# Substitutions in a minibinder against a putative pre-16S rRNA nuclease

The site on this putative pre-16S rRNA nuclease from Oceanospirillales mixes nonpolar side chains with polar groups across strands, helices and loops. A binder must cover the former while repaying the cost of stripping water from the latter. All structures and outcomes here are computed, and none is measured.

Target: MSDLYLAFDYGLTRIGVATGQTLTRTASPLTVLKARNGTPNWEHIGALISEWQPAALVVGLPINMDGSDNPITVRARKFAKRLHGRFHLTAHLVDERLSTQEARGLTARHGTDIEHDGALDTAAACVILNQFLQHAP

Starting binder, 92 residues: MSRFELLTPELLAEVEAVVDDPKSYTPREIEEAVEEVVLRLLRSAEDGAFAEALIERSQRDAFRRGPGGAVEARLDVLRALLREARAARRRQ

A model of the two together, with the target as the first chain:
Amino acid sequence: MSDLYLAFDYGLTRIGVATGQTLTRTASPLTVLKARNGTPNWEHIGALISEWQPAALVVGLPINMDGSDNPITVRARKFAKRLHGRFHLTAHLVDERLSTQEARGLTARHGTDIEHDGALDTAAACVILNQFLQHAP
Amino acid sequence: MSRFELLTPELLAEVEAVVDDPKSYTPREIEEAVEEVVLRLLRSAEDGAFAEALIERSQRDAFRRGPGGAVEARLDVLRALLREARAARRRQ
């Protein structure tokens, strides 16, 4: 009945991960992955996919405010393609242009743990997934 | 109509089993238990506000726990449900 998703806030050194599903249309923090110059540990991503069995994946697309790509945008698109190729799941792209400000608001609204390691990264992933869930079937 | 009427004894026993020994269940199985509870609460005319409170509590607890806390946040939802269901039965 409900579909579960994993969402990624892609970065060159850290990738925030969130989980959520269509029954409640809410996202929650899952973990932060390390990356070395944009390359994650693909085995760790595979383990998350095996444990949570998502129907599809979601990747934030960090476009410039004017709608143009920057170098991180290009890498995020490539990351989504690699997810699709390695795991055979659709990797949806979601526009991130206001996600950092919304992520800070989200963590403040739900708690005072903004200071723990990875709070902003996982909150950003939650904003990405919330945007996706608003339009998912 | 009584609160929690769609939470059958069988479902509550399954929730108790998950809460009592969570390491015997995968993250997906724990998520499924939460989904079943929420679905039944949303189907009941009497329990919608409680369902919404459980969803908000789960999200808040997940943010408070941060990375690595997603499963424990789900378990806290199931624990809160059991407390409220037991309290409701005592009032009957």

Each mutant is made from, and compared with, the best design so far. All substitutions are in the binder.

## Isoleucine 55 to alanine

Ile55, in helix 3, packs against target Thr24. Alanine is expected to weaken binding. It still reaches Thr24 but probably buries less surface.

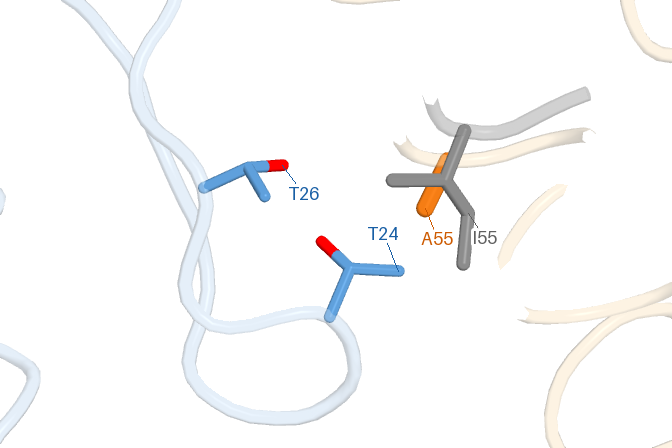
Isoleucine 55 to alanine near target Thr24 and Thr26, with the old side chain gray, the new one orange and target residues blue. In every panel, a dashed line is a polar contact in that particular model; the discussion ignores those that don't recur across predictions.

## Arginine 28 to serine

Arg28, in helix 2, lies against target Trp52. The predicted interface is likely far worse with serine. No reliable binding arrangement emerges, perhaps because serine is too short to cover the indole ring.

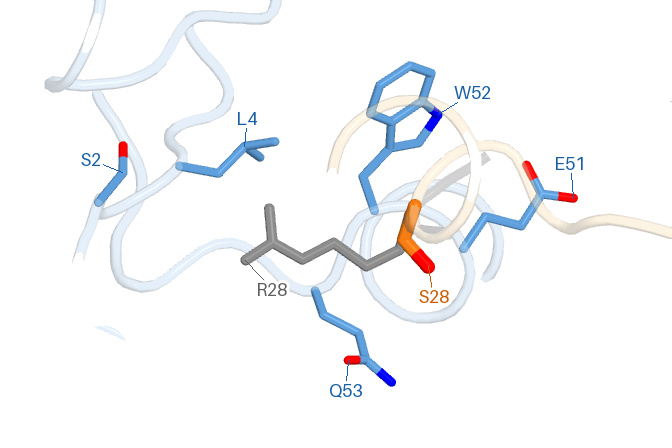
Arginine 28 to serine, overlaid on the earlier pose, near target Glu51, Trp52 and Gln53.

## Glutamate 56 to arginine

Glu56, in helix 3, grazes target His110. In the model, the mutant probably binds worse. Arginine finds no stable partner, and so small a contact change leaves the result unexplained.

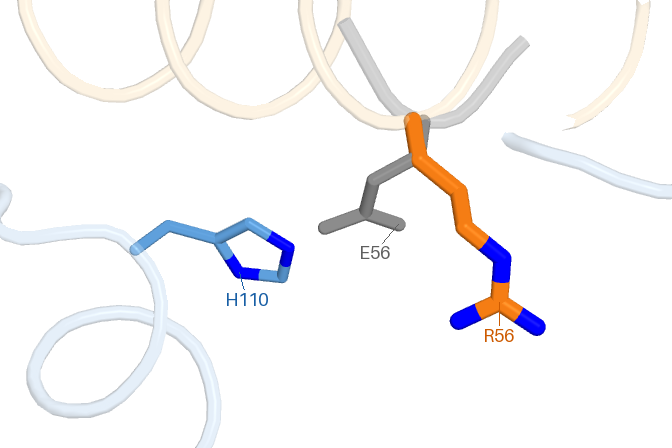
Glutamate 56 to arginine near target His110.

## Proline 67 to isoleucine, alanine 70 to glutamine, arginine 74 to glutamine

Loop residue Pro67 touches target Thr31, Val32 and Thr122. In helix 4, Ala70 meets target Leu30 and Trp52, and Arg74 hydrogen-bonds to target Ser28. The prediction is a large loss in affinity. The mutant cannot be placed confidently, and no single substitution can be blamed.

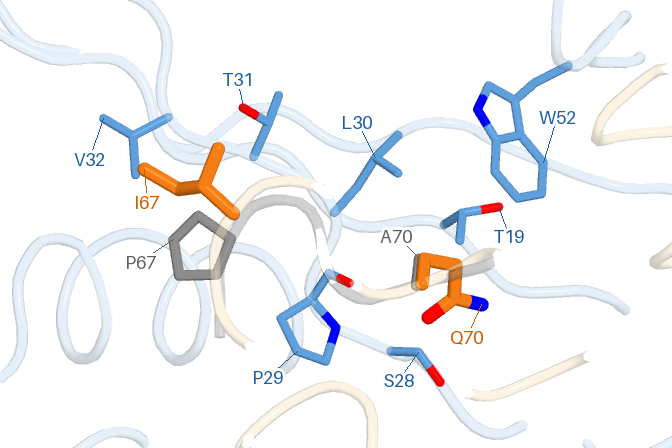
Proline 67 to isoleucine and alanine 70 to glutamine near target Leu30, Thr31, Val32 and Trp52.

## Glutamate 32 to arginine, leucine 39 to glutamate, alanine 45 to proline

In helix 2, Leu39 skims target Leu23, while Glu32, like loop residue Ala45, makes no lasting contact. The substitutions are expected to improve binding, and all three are carried forward. Glu39 packs against Leu23 and Arg32 brushes target Met1. Pro45 stays clear but may stiffen its loop. Their contributions cannot be separated.

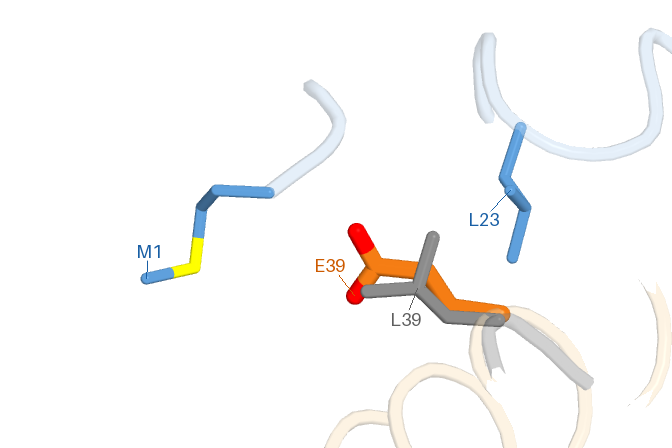
Leucine 39 to glutamate near target Met1 and Leu23.

## Arginine 64 to tyrosine, glycine 66 to threonine

Arg64, in helix 3, lightly touches target Asp113 and His116, and loop residue Gly66 grazes His116. The modelled interface is likely worse. Tyr64 meets target Ile114, and Thr66 contacts target Thr122 and hydrogen-bonds through its backbone to His116. However, binder Gly68 loses its backbone bond to target Leu30, suggesting a displaced loop.

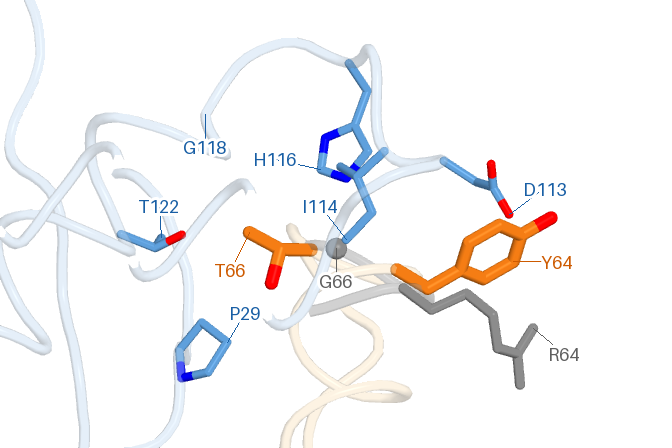
Glycine 66 to threonine and arginine 64 to tyrosine near target Ile114, His116 and Thr122.

## Arginine 28 to serine, glutamate 35 to asparagine, proline 67 to histidine

Arg28 now touches target Leu4, Trp52 and Gln53 and forms a backbone bond with Glu51. Glu35, in helix 2, hydrogen-bonds to target Ser2 and contacts Gln21, while Pro67 rests on target Thr31. This mutant is predicted to bind worse. Binder Ser28 keeps its predecessor's partners except Leu4, Asn35 shifts to target Leu23, and His67 hydrogen-bonds to Thr31. The shorter side chain at 28 may again contribute.

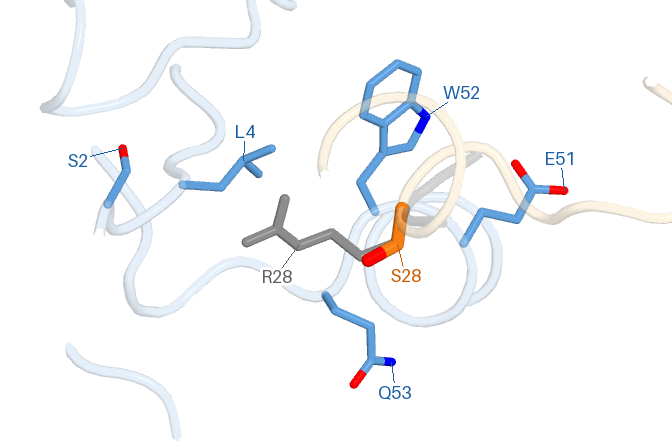
Arginine 28 to serine near target Leu4, Glu51, Trp52 and Gln53.

## Arginine 32 to valine

Arg32 only brushes target Met1. The computed result is probably a loss in affinity. Valine makes no steady contact, and binder Arg28 leaves target Leu4. Valine's low helix propensity may unsettle helix 2.

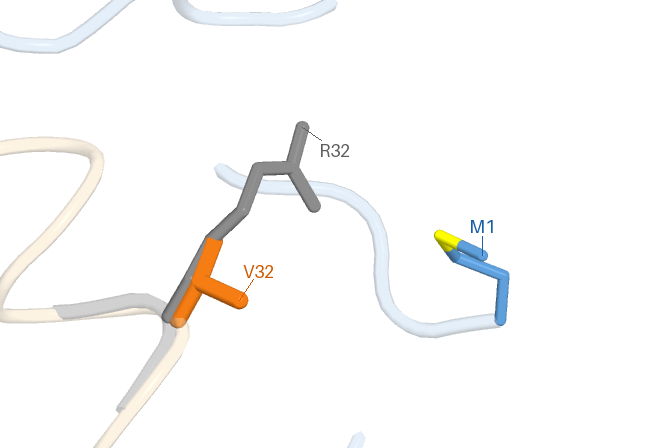
Arginine 32 to valine near target Met1.

## Glutamate 39 to lysine, leucine 42 to asparagine

Glu39 packs against target Leu23, and Leu42, also in helix 2, has no consistent partner. The pair is expected to weaken binding. Both new residues merely graze Leu23. Looser packing there may outweigh gains elsewhere, including a hydrogen bond from binder Glu31 to target Gln21.

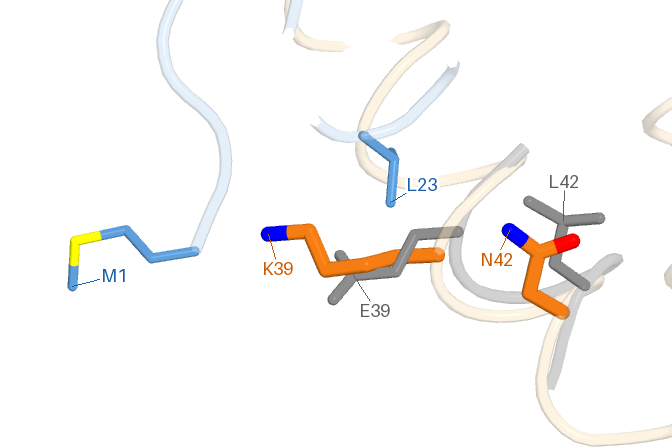
Glutamate 39 to lysine and leucine 42 to asparagine near target Met1 and Leu23.

## Glutamate 35 to phenylalanine, phenylalanine 63 to tryptophan, proline 67 to serine

Phe63, in helix 3, sits among target Pro29, Leu106, His110 and Ala123. Glu35 contacts target Ser2 and Gln21, and Pro67 target Thr31. The predicted interface is likely far worse. Trp63 adds target Cys126 and Ser67 hydrogen-bonds to Thr31 and target Val32, but Phe35 forfeits the hydrogen bond to Ser2. Binder Arg28 and Ala62 also lose packing, so the bulkier rings may shift the helices.

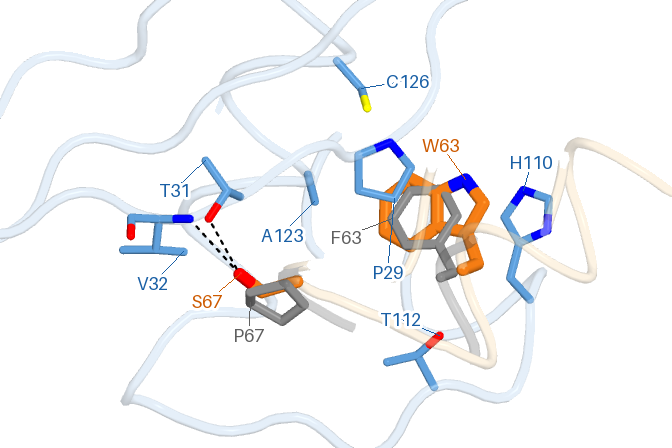
Phenylalanine 63 to tryptophan and proline 67 to serine near target Pro29, Thr31, Val32 and His110.

## Arginine 28 to glutamate

Arg28 spans target Leu4, Glu51, Trp52 and Gln53. In the model, glutamate probably binds far worse. No dependable pose results. Like serine, it lacks arginine's reach and positive charge, and target Glu51 may repel it.

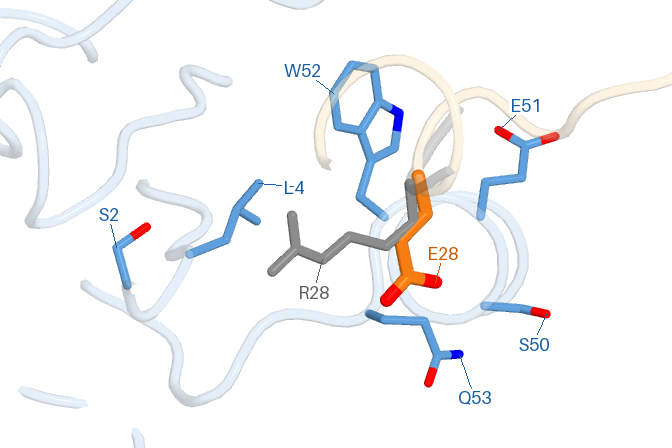
Arginine 28 to glutamate, overlaid on the earlier pose, near target Glu51, Trp52 and Gln53.

## Glutamine 59 to leucine

Gln59, in helix 3, hydrogen-bonds to the backbone of target Ala27. The prediction is a probable gain in affinity, and leucine is carried forward. It packs against target Ser28 and His110, and binder Glu56 gains a hydrogen bond to His110. Nonpolar packing apparently repays the lost bond.

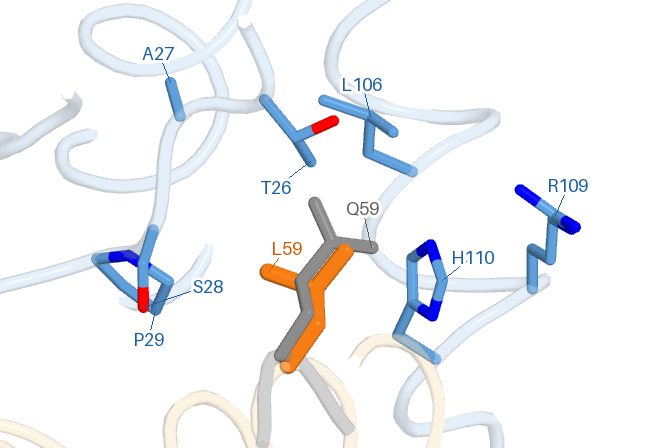
Glutamine 59 to leucine near target Ala27, Ser28 and His110.

## Valine 38 to isoleucine, alanine 70 to valine

Val38, in helix 2, touches target Leu23, and Ala70 touches target Leu30 and Trp52. The substitutions are expected to improve binding, and both are kept. Each retains its partners with slightly more hydrocarbon, so either may fill space better. Binder Glu31 gains contact with Trp52, and Leu59 trades target Ser28 for Thr26.

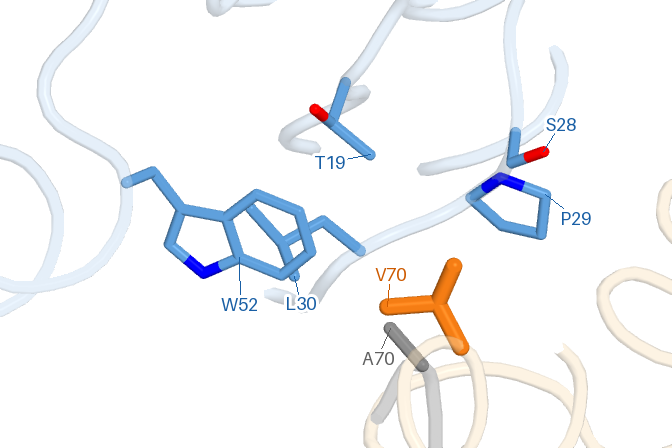
Alanine 70 to valine near target Leu30 and Trp52.

## Isoleucine 55 to leucine, alanine 62 to glutamine

In helix 3, Ile55 meets target Thr24 and Ala62 meets target Pro29. The modelled interface is likely far worse. Both contacts persist and Gln62 hydrogen-bonds to target Ser28, but binder Arg28, Glu35 and Arg64 lose contacts. Glutamine's bulk or leucine's different branching may disturb the fit.

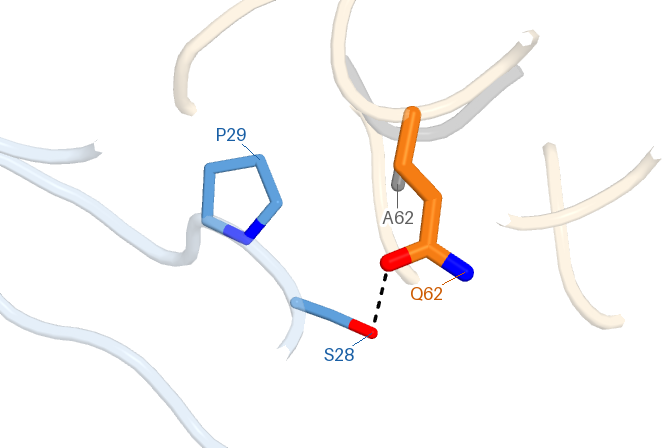
Alanine 62 to glutamine near target Ser28 and Pro29.

## Isoleucine 38 to phenylalanine, leucine 59 to asparagine

Ile38 lies against target Leu23, and Leu59 against target Thr26 and His110. This mutant is predicted to bind far worse. Phe38 only skims Leu23 and target Thr24, while Asn59 hydrogen-bonds to target Ala27 and Ser28. Binder Phe63 loses target Leu106, Thr112 and Cys126, suggesting that the new bonds cannot offset poorer packing.

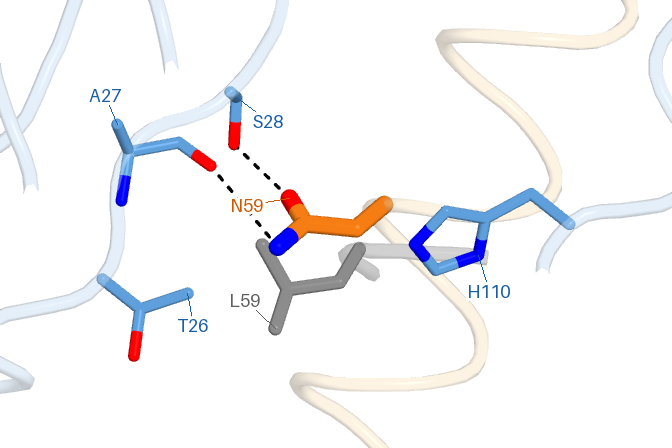
Leucine 59 to asparagine near target Thr26, Ala27, Ser28 and His110.

## Glutamate 31 to leucine, alanine 62 to valine, phenylalanine 63 to glutamine

Glu31, in helix 2, touches target Leu4 and Trp52. Ala62 meets target Pro29, and Phe63 occupies the adjoining pocket. The computed result is a large loss in affinity. No trustworthy complex emerges. Removing the aromatic ring is a plausible cause, though it is not tested alone.

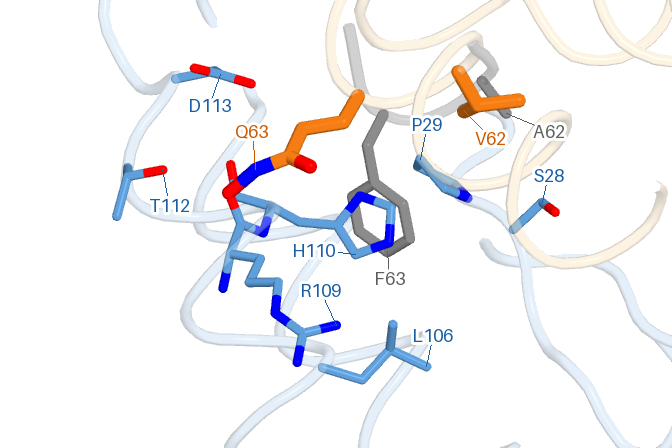
Phenylalanine 63 to glutamine and alanine 62 to valine near target Pro29, Leu106 and His110.

## Glutamate 39 to leucine, leucine 59 to glutamine, phenylalanine 63 to tryptophan

Glu39 contacts target Leu23, Leu59 contacts target Thr26 and His110, and Phe63 fills its pocket with a backbone bond to target Thr112. The substitutions are expected to weaken binding. Leu39 and Trp63 retain the packing, but the Thr112 bond disappears. Gln59 exchanges packing for hydrogen bonds to target Ala27 and Ser28, undoing an earlier favorable substitution, which probably contributes.

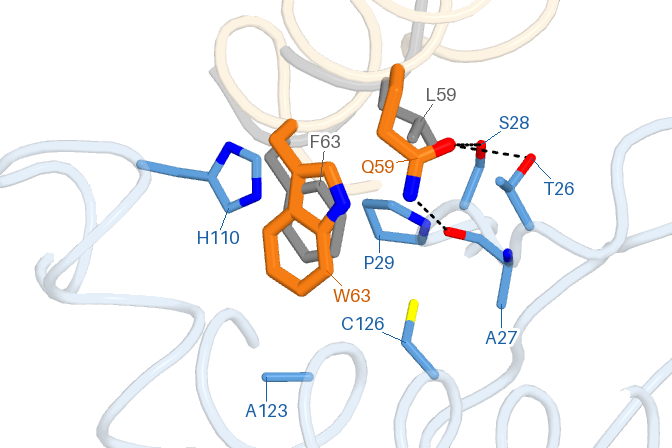
Phenylalanine 63 to tryptophan and leucine 59 to glutamine near target Ala27, Ser28, Pro29 and His110.

## The final design

The best design overall carries Arg32, Ile38, Glu39, Pro45, Leu59 and Val70. It has a confidently modelled interface and is predicted to bind far better than the starting binder.

Final binder: MSRFELLTPELLAEVEAVVDDPKSYTPREIERAVEEVIERLLRSPEDGAFAEALIERSLRDAFRRGPGGVVEARLDVLRALLREARAARRRQ

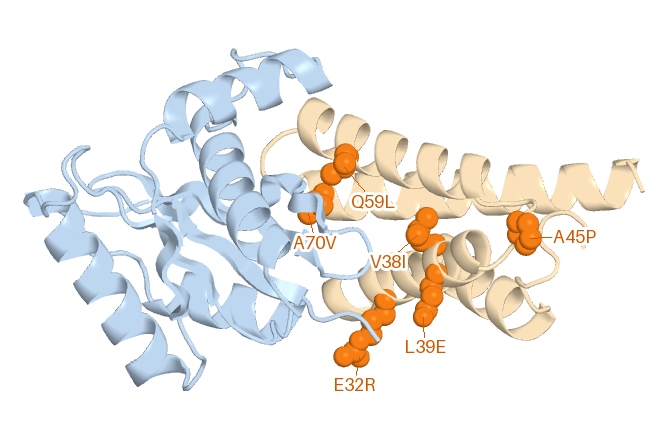
The final complex, with the target pale blue, the binder pale orange and side chains that differ from the start as orange spheres.

## What this target wants

The predictions favor arginine at binder position 28 against target Trp52, leucine at 59 against target Thr26 and His110, and isoleucine at 55 against target Thr24. Arginine also beats valine at 32, and glutamate beats arginine at 56.

On evidence from combined substitutions, they favor phenylalanine at 63, in the pocket of target Pro29, Leu106, His110, Ala123 and Cys126, with a small alanine at 62. Ile38 and Glu39 suit target Leu23, and Val70 suits target Leu30 and Trp52. The loop appears best left with Gly66 and Pro67, preserving the backbone bond from Gly68 to target Leu30.

They disfavor short or acidic residues at 28 and amides at 59, as well as mutants with added bulk at 62 or 63 or a ring at 38. Extra hydrogen bonds that come at the expense of close packing are best avoided.